The target was a DUF4286 domain-containing protein from Cyclobacteriaceae, possibly a single domain of it.

Target sequence: MIVYNITISVDRKIEGEFIRWMKDTYIPMVLNTGYFFDYRFLRLLNHPEEGEGVNFATQFYAETMEKMMGFENQQAHLVQEALEKRFQGEFVFFRSLLESVD

Starting nanobody (VHH) sequence: QWQLVESGGGLVQAGGSLRLSCTASGFFLGIFLMGWYRQTAGNEREWVAAILDSGRTYYADSVKGRFTISRDNAKNTVYLQMNSLKPEDTAVYYCAAVQNWVSRGSKPYRYWGQGTPVTVSS

Backbone model:
């Protein structure tokens, strides 16, 4: 099992709008590609300092590396463009690939 | 001036073998997820194999047991050994490097070579 993890930091002023758009648009968009069978959308519970962003982890679960690489090849640029178009540089993100060790 | 250059493609009969090479210049490929992809005319590019910076390897089901990806960090080169070739393997083969980084906007996270054509005749 492969986890496509996206850690996203957004300005506190847009947190509510970001959460709604992620839940209503981004996450359905990614799931509808058919490459992932589940997701988690999580807020980091750290106490941010004044002026710091709010951090989220969005995790998409793929059964195989073939599914994950299929998404990277076919769809990842489109969903990334949608995120950037909506929030226009009001976020910082980091992507990582995780493999289950269970 | 970052470049990936594929080589080793050509014409081969079914059941034959080819070894593709992909050499990086301007960057060290050993810290990337390196992949081989292939594309037939009129179709989207498809993933074939990957090698992680850890050395772990992954293959598409269509090539498992026939193809082997490997890396030589000293030569800054990734290889695809293709055995038991079939006419269905006929394609242009591309090497790619996939990068993770922190960004406030869109940046290329994949670098491509120009491709090397492989033709498998029956």
């Amino acid at each position: 099992m492969i986890v496509y993890n996206i850690t996203i930091s957004v300005d506190r002023k847009i947190e509510g709008e970001f959460i709604r758009w992620m839940k209503d648009t981004y996450i359905p968009m990614v799931l509808n590609t058919g490459y992932f069978f589940d997701y988690r959308f999580l807020r980091l519970l750290n106490h941010p300092e004044e002026g710091e962003g709010v951090n989220f982890a969005t995790q998409f679960y793929a059964e195989t590396m073939e599914k994950m690489m299929g998404f990277e090849n076919q769809q990842a640029h489109l969903v990334q463009e949608a995120l950037e178009k909506r929030f226009q540089g009001e976020f910082v993100f980091f992507r990582s690939l995780l493999e289950s060790v269970d | 001036q970052w470049q990936l250059v594929e080589s080793g493609g050509g014409l081969v009969q079914a059941g034959g073998s080819l070894r593709l090479s992909c050499t990086a210049s301007g960057f060290f490929l050993g810290i990337f997820l390196m992949g081989w992809y292939r594309q037939t005319a009129g179709n989207e590019r498809e993933w074939v194999a990957a090698i992680l910076d850890s050395g772990r390897t992954y293959y598409a089901d269509s090539v498992k047991g026939r193809f082997t990806i490997s890396r030589d960090n000293a030569k800054n080169t990734v290889y695809l050994q293709m055995n038991s070739l079939k006419p269905e393997d006929t394609a242009v083969y591309y090497c790619a490097a996939v990068q993770n980084w922190v960004s406030r906007g869109s940046k290329p996270y994949r670098y491509w070579g120009q491709g090397t054509p492989v033709t498998v005749s029956s």

The site combined a helical stretch of the target, from Met65 to Glu84, with a loop and a strand running from Val92 to Glu99. Every structure and binding outcome described here was computed rather than measured. Each candidate was compared with the parent sequence, meaning the best design up to that point. Residues are numbered sequentially along each chain and belong to the binder unless marked as the target's.

With p.Arg56Glu in CDR2 and p.Arg110Phe in CDR3 applied, predicted binding was reduced. The swaps replaced two positive side chains with an acid and an aromatic ring. Neither this candidate nor the starting nanobody could be placed reliably on the target, so contacts could not explain the loss.

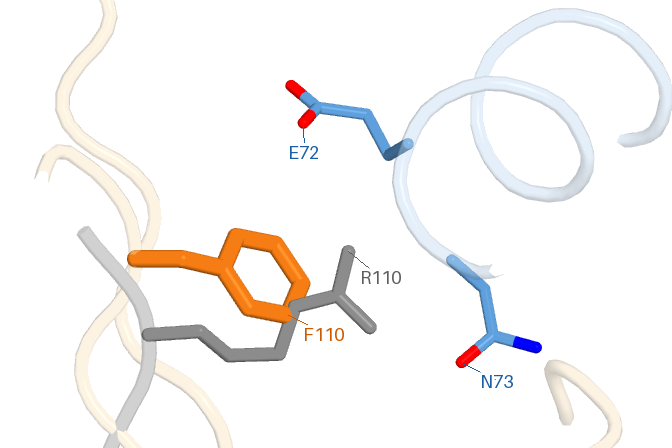
The p.Arg110Phe swap, with the old side chain in gray, the new one in orange, and target Glu72 and Asn73 in blue. In every panel, a dashed line is a polar contact in that particular model; the discussion ignores those that don't recur across predictions.

Relative to the parent sequence, p.Asn100Glu in CDR3 left the predicted association about the same. Trading a neutral amide for a longer, acidic side chain left the binding geometry unresolved, and the swap was dropped.

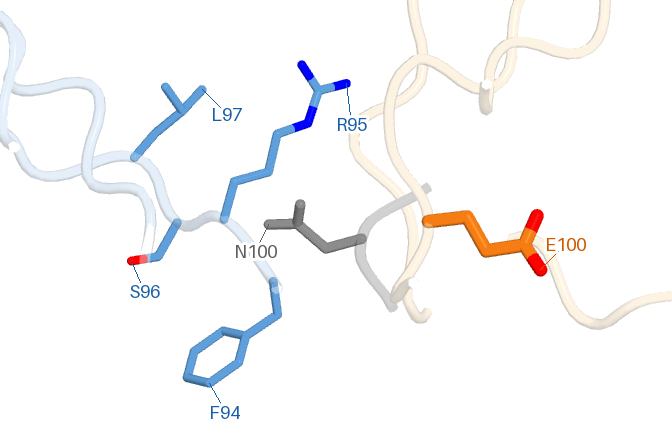
The p.Asn100Glu swap beside target Phe94, Arg95, Ser96 and Leu97.

For the candidate carrying p.Tyr58Arg in CDR2 and p.Tyr109Ile in CDR3, association was predicted to be less favorable. Two aromatic rings were removed, but without a dependable model of the complex, neither could be tied to the decline.

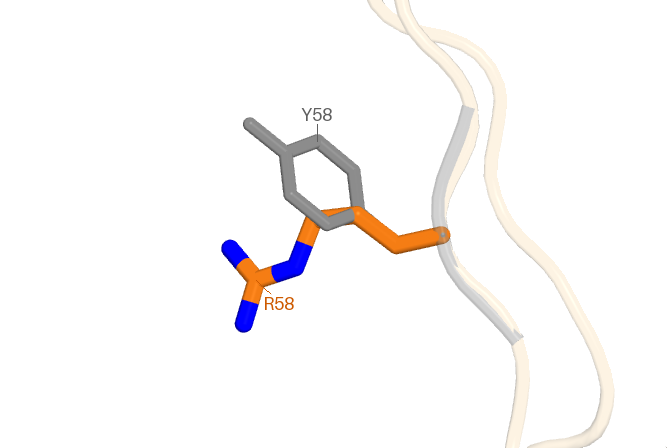
The p.Tyr58Arg swap, with the old binder superimposed on the new pose.

The variant with p.Gly105Ala and p.Tyr109His, both in CDR3, had computed binding on par with the parent sequence. Alanine restricts a backbone more than glycine, and histidine is smaller than tyrosine, but the placement remained uncertain. The starting sequence stayed the parent.

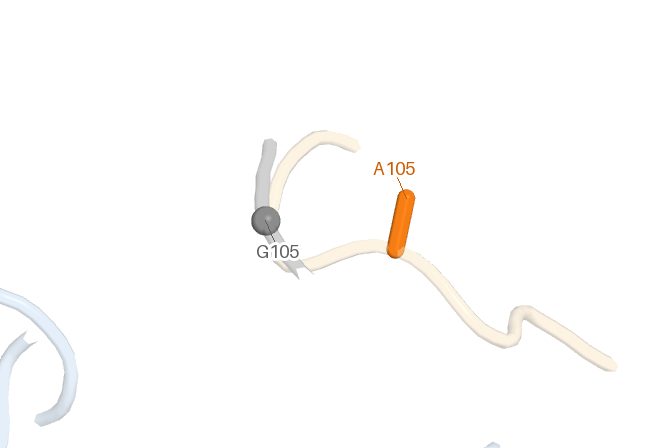
The p.Gly105Ala swap, with the old binder superimposed on the new pose.

Modelling suggested that p.Leu29Asp in CDR1 and p.Gln99Leu in CDR3 enhanced recognition of the target. A credible complex emerged, in which the Leu99 backbone hydrogen-bonded to target Arg95, while Asp29 made no lasting contact. A backbone bond does not require leucine, so the benefit may have come indirectly, through loop shape. Neither swap could be credited alone, and both were carried forward.

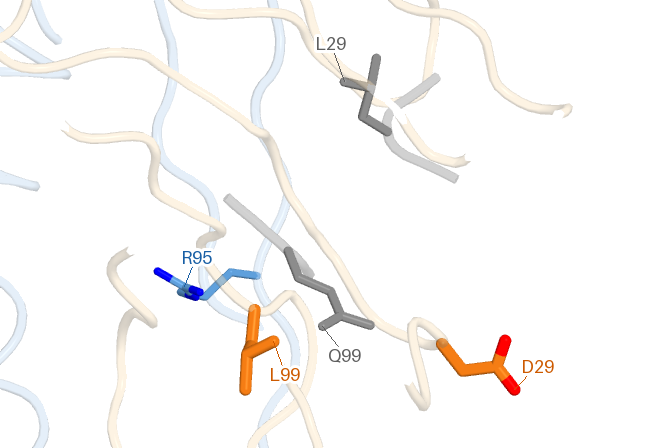
The p.Gln99Leu and p.Leu29Asp swaps, shown with target Arg95.

With p.Val98Ser applied in CDR3, predicted binding was enhanced. Valine had only grazed target Glu72 and Arg95, whereas serine hydrogen-bonded to that glutamate. A hydroxyl plausibly suited these charged neighbors better than a hydrocarbon. Elsewhere, Phe32 gained contact with target Tyr4, and Tyr58 lost its hydrogen bond to target Glu99. Ser98 joined the parent sequence.

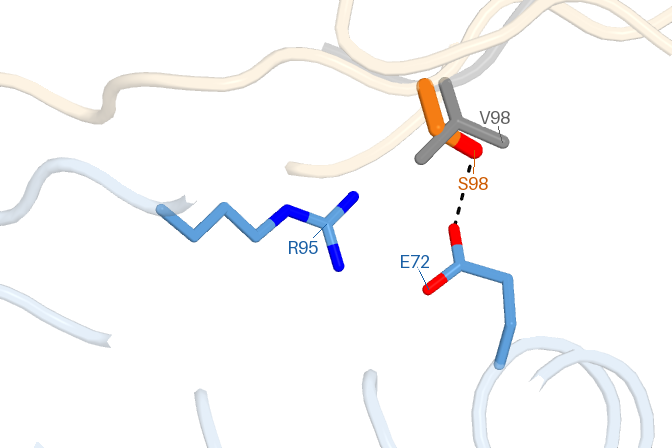
The p.Val98Ser swap beside target Glu72 and Arg95.

Relative to the parent sequence, the CDR3 swaps p.Ser98Lys and p.Ser103Lys did not appreciably alter the modelled association. Lys98 lay against target Glu72 and replaced serine's hydrogen bond with a salt bridge, while position 103 stayed unengaged. One polar link apparently substituted for another, and neither swap was kept.

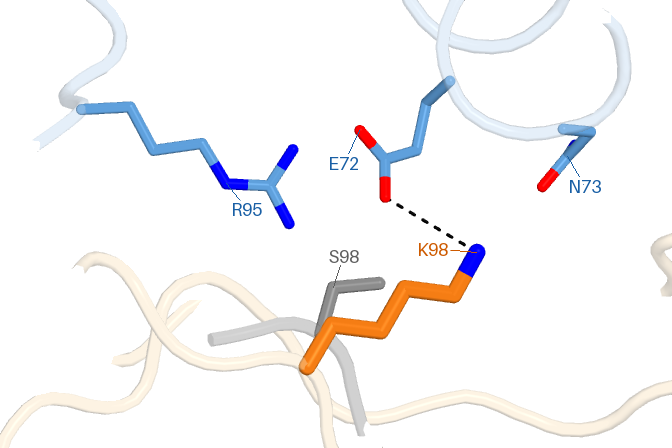
The p.Ser98Lys swap near target Glu72, Asn73 and Arg95.

For the candidate carrying p.Phe32Leu and p.Leu33Trp in CDR1, predicted association was strongly favored over the parent sequence. Leu32 gave up phenylalanine's contact with target Tyr4 but still rested on target Arg95, Ser96 and Leu97. Leu33 had reached only target Met69, whereas tryptophan's broad ring also covered target Glu72.

In the framework, Tyr37 gained a hydrogen bond to the backbone of target Met69 and Trp47 settled against target Met65. Tyr58 also recovered its bond to target Glu99. Shifting bulk from position 32 to 33 may have seated the whole face better. Both swaps were kept.

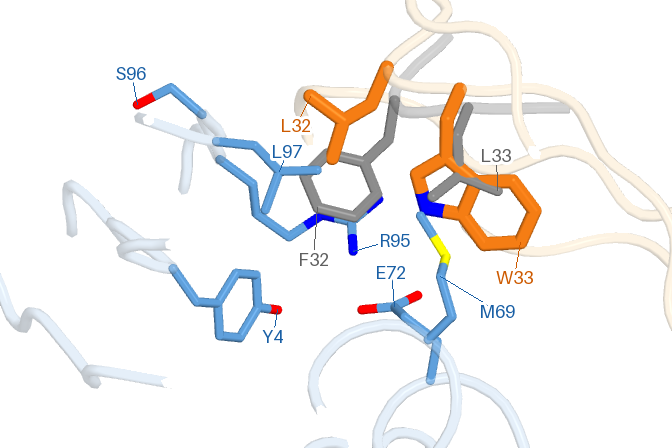
The p.Phe32Leu and p.Leu33Trp swaps among target Tyr4, Met69, Glu72, Arg95, Ser96 and Leu97.

The variant with p.Arg104Phe and p.Lys107Asn in CDR3 had predicted binding on par with the parent sequence. Arg104 had touched only target Gly89; phenylalanine added target Leu83, Glu84, Phe91 and Phe93. Position 107 had no stable partner either way. Wider contact did not translate into a gain, and the pair was set aside.

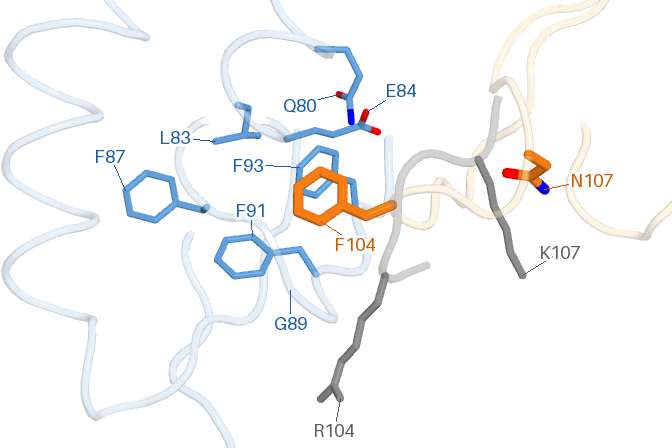
The p.Arg104Phe and p.Lys107Asn swaps, with target residues including Leu83, Glu84, Gly89, Phe91 and Phe93.

Modelling suggested that p.Arg56Thr and p.Tyr58Val in CDR2 hindered recognition. Target Glu99 lost both its salt bridge with Arg56 and its hydrogen bond with Tyr58. Val58 lay against target Met65, Glu66 and Met69, while Trp47 lost contact with target Met65. Releasing the glutamate from both partners, or disturbing the helix packing, could account for the decline.

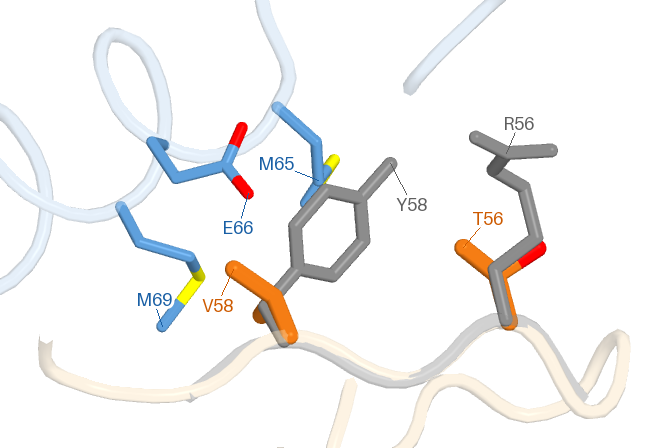
The p.Tyr58Val and p.Arg56Thr swaps near target Met65, Glu66 and Met69, with the old binder superimposed on the new pose.

With p.Ala50Glu in CDR2 and p.Val102Ile in CDR3 applied, predicted binding was sharply reduced. Ile102 preserved valine's packing and backbone bond with target Phe93 and added target Gln80. Glu50 pressed against target Met69, which alanine had scarcely reached, and Tyr37 lost its bond to that methionine's backbone. Burying a charge against a nonpolar side chain seemed the likelier cause, although the swaps were not separated.

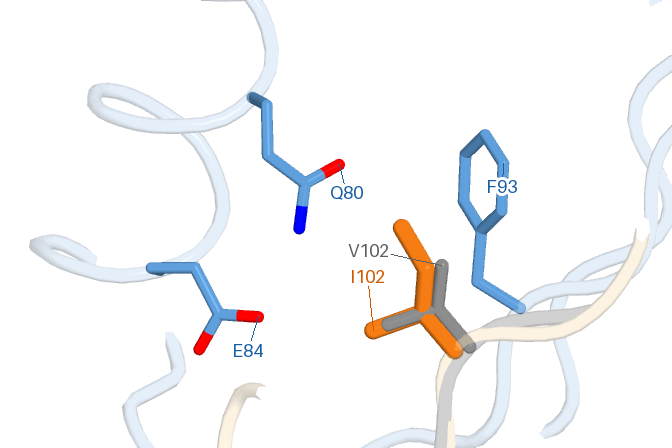
The p.Val102Ile swap beside target Gln80, Glu84 and Phe93.

Relative to the parent sequence, p.Tyr58His and p.Arg104Thr left the computed association essentially unchanged. His58 stayed on target Met65 but released target Glu99. Thr104 kept arginine's contact with target Gly89, hydrogen-bonded to its backbone and reached target Phe91. The changes may have been minor or may have cancelled out; neither was kept.

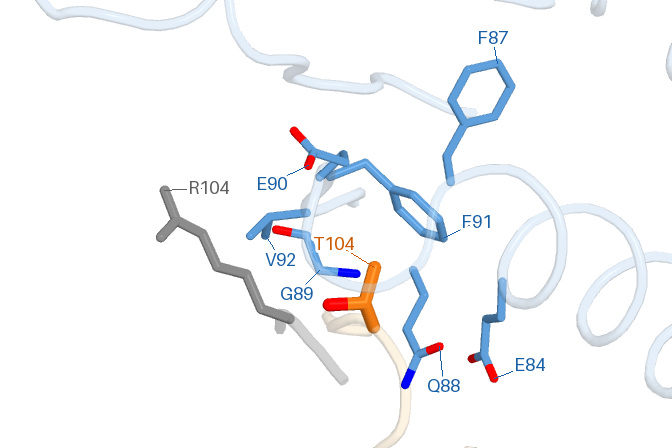
The p.Arg104Thr swap beside target Glu84 and the target stretch from Phe87 to Val92.

For the candidate carrying p.Leu52Val in CDR2 and p.Val102Tyr in CDR3, predicted association was favored over the parent sequence. Tyr102 retained the packing and backbone bond with target Phe93, extended onto target Phe91 and Glu84, and hydrogen-bonded to the glutamate. A ring tipped with a hydroxyl plausibly suited this aromatic patch and its acidic edge.

Val52, like leucine before it, only brushed the target, though an indirect contribution remained possible. Trp33 gained a hydrogen bond to target Glu72, Ala50 met target Met69, and Ser103 met target Val92. Both swaps were carried forward.

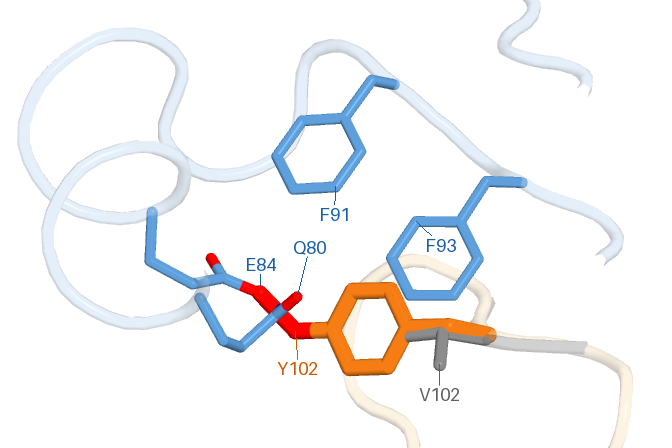
The p.Val102Tyr swap among target Gln80, Glu84, Phe91 and Phe93.

The variant with p.Ser98Val and p.Tyr102Val had weaker predicted binding than the parent sequence. Ser98 had by now been hydrogen-bonding to both target Glu72 and Arg95, whereas valine merely leaned on the glutamate. Val102 held target Phe93 but lost target Glu84 and Phe91. With two hydroxyls removed at once, the cost of each was unclear.

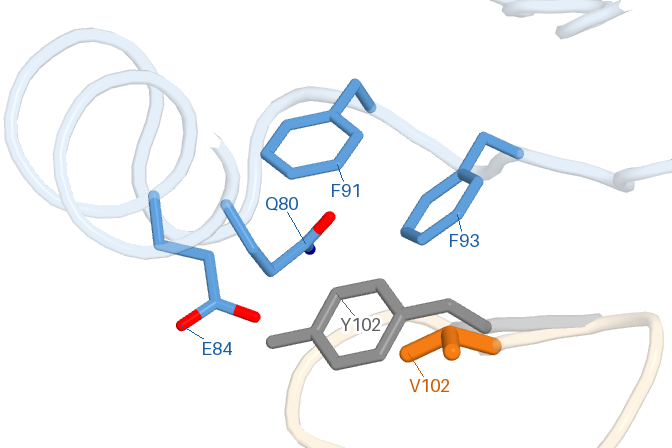
The p.Tyr102Val swap among target Gln80, Glu84, Phe91 and Phe93.

Modelling suggested that p.Trp33Leu in CDR1 hindered recognition. Leucine still touched target Met69 but lost the packing and hydrogen bond with target Glu72. Hydrogen bonds from Tyr37, Arg45 and Ser98 to target Met69, Asn73 and Arg95, respectively, also disappeared. This lone reversal showed that Trp33 mattered in the model, probably because an indole offers both a broad surface and a hydrogen-bond donor.

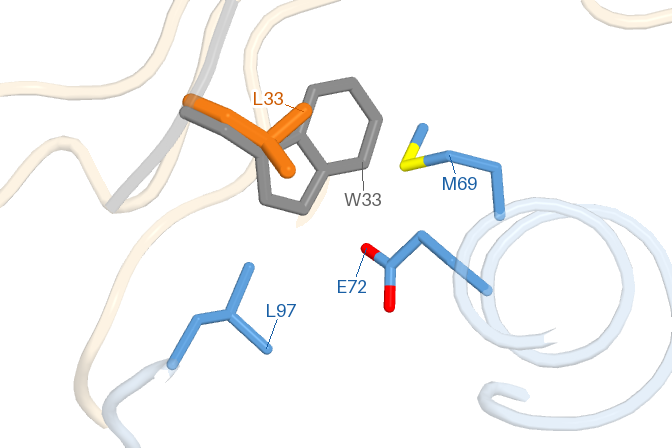
The p.Trp33Leu swap near target Met69, Glu72 and Leu97.

With p.Leu32Trp in CDR1 and p.Val52Glu in CDR2 applied, predicted binding was greatly reduced. Trp32 kept leucine's strand contacts and added target Tyr4, while Glu52 lost valine's light touch on target Met65 and Leu97. Trp33, Tyr37 and Arg45 each lost a hydrogen bond to the target helix. The bulky ring may have shifted the binder, though the new charge could also have contributed.

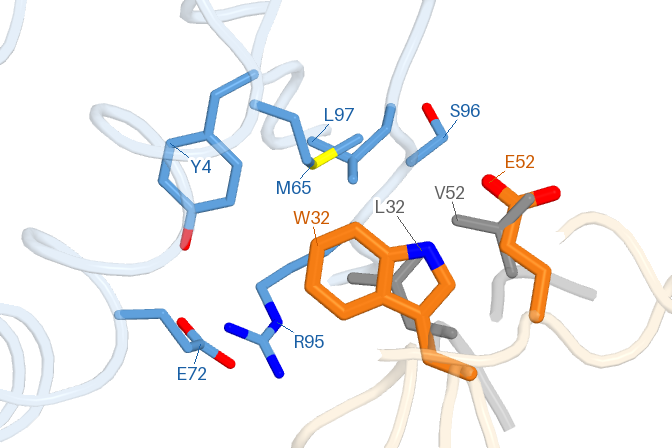
The p.Leu32Trp and p.Val52Glu swaps among target Tyr4, Met65, Glu72, Arg95, Ser96 and Leu97.

Relative to the parent sequence, p.Ser98Val alone weakened the predicted association. Valine touched target Glu72 but could not reproduce serine's hydrogen bonds to it and to target Arg95. Trp33 and Arg45 also lost hydrogen bonds, and Ala50 left target Met69. This supported a preference for polarity at position 98. It also meant that the earlier double reversal could not establish the worth of Tyr102.

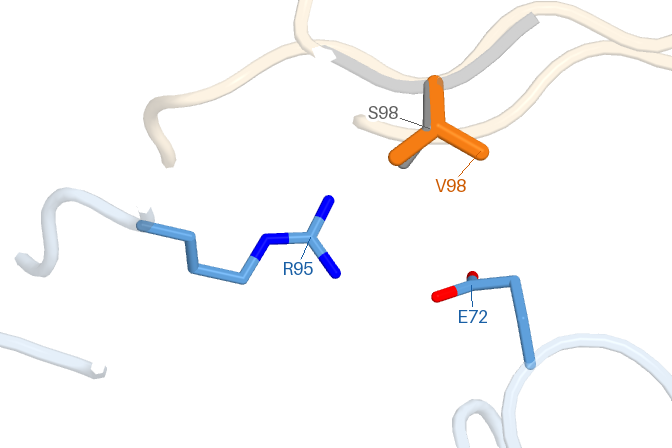
The p.Ser98Val swap beside target Glu72 and Arg95.

For the candidate carrying p.Arg56Tyr in CDR2, computed association was on par with the parent sequence. The salt bridge to target Glu99 vanished, and tyrosine found no stable contact in its place. The bridge therefore appeared dispensable, perhaps because Tyr58 still held the same glutamate. The parent sequence kept Arg56.

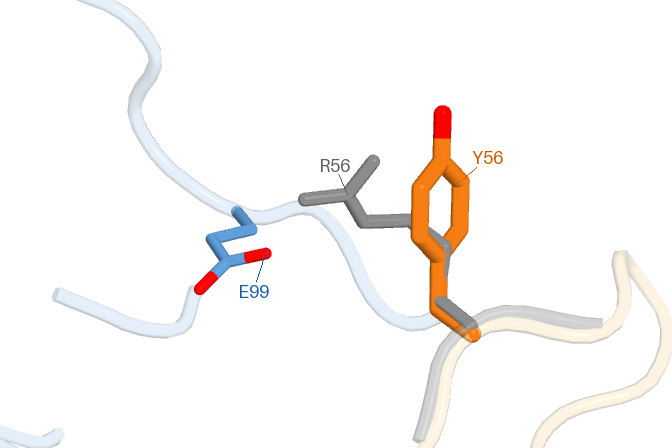
The p.Arg56Tyr swap beside target Glu99.

The variant with p.Leu32Trp in CDR1 and p.Arg104Tyr in CDR3 had far weaker predicted binding than the parent sequence. Tyr104 exchanged arginine's hydrogen bond to the backbone of target Gly89 for one to target Gln88. Trp32 again reached target Tyr4, and Trp33 and Arg45 again lost hydrogen bonds to the helix. Position 104 had tolerated other swaps, and both candidates with Trp32 fared very poorly, so excess bulk at 32 was the likely, though never isolated, cause.

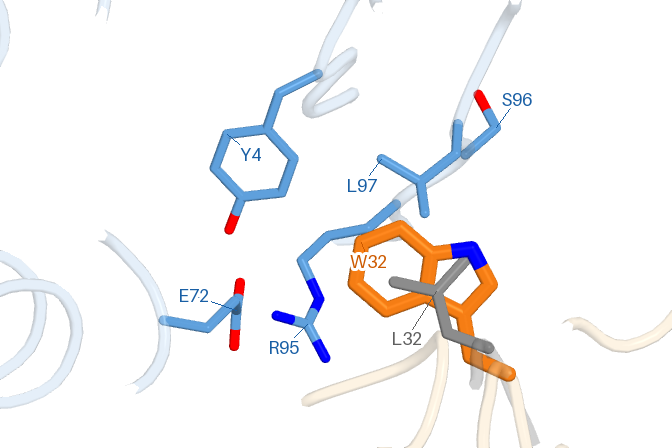
The p.Leu32Trp swap among target Tyr4, Glu72, Arg95, Ser96 and Leu97.

The best design overall carried p.Leu29Asp, p.Phe32Leu, p.Leu33Trp, p.Leu52Val, p.Val98Ser, p.Gln99Leu and p.Val102Tyr. It was predicted to bind far better than the starting nanobody, through a confidently modelled interface.

Final sequence: QWQLVESGGGLVQAGGSLRLSCTASGFFDGILWMGWYRQTAGNEREWVAAIVDSGRTYYADSVKGRFTISRDNAKNTVYLQMNSLKPEDTAVYYCAASLNWYSRGSKPYRYWGQGTPVTVSS

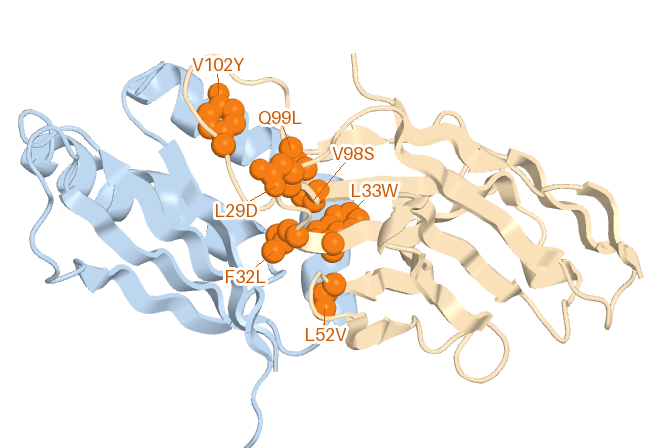
The whole final complex, with the target in pale blue, the binder in pale orange and the side chains that differ from the start as orange spheres.

The predictions favored a binder that gripped the target's helical stretch and strand together. On the helix, they preferred tryptophan at 33, spanning target Met69 and Glu72, with framework Tyr37, Arg45, Trp47 and Trp112 making contacts alongside it. Between target Glu72 and Arg95, they favored a polar residue at 98: serine outperformed valine, and a candidate with lysine did about as well as serine. Along the strand, the backbone of positions 99, 100 and 102 hydrogen-bonded to target Arg95 and Phe93. A medium-sized nonpolar leucine at 32 and a hydroxyl-bearing aromatic at 102 belonged to favored candidates, though each arrived with a partner swap.

Positions 56 and 104 appeared more tolerant, but the candidate that released target Glu99 from both 56 and 58 fared worse. The predictions argued directly against valine at 98 and leucine at 33 and, on the evidence of paired swaps, against tryptophan at 32 and glutamate at 50 or 52, near the target's nonpolar Met65, Met69 and Leu97. Added contact was generally not favored when it came at the expense of the hydrogen bonds to the target helix.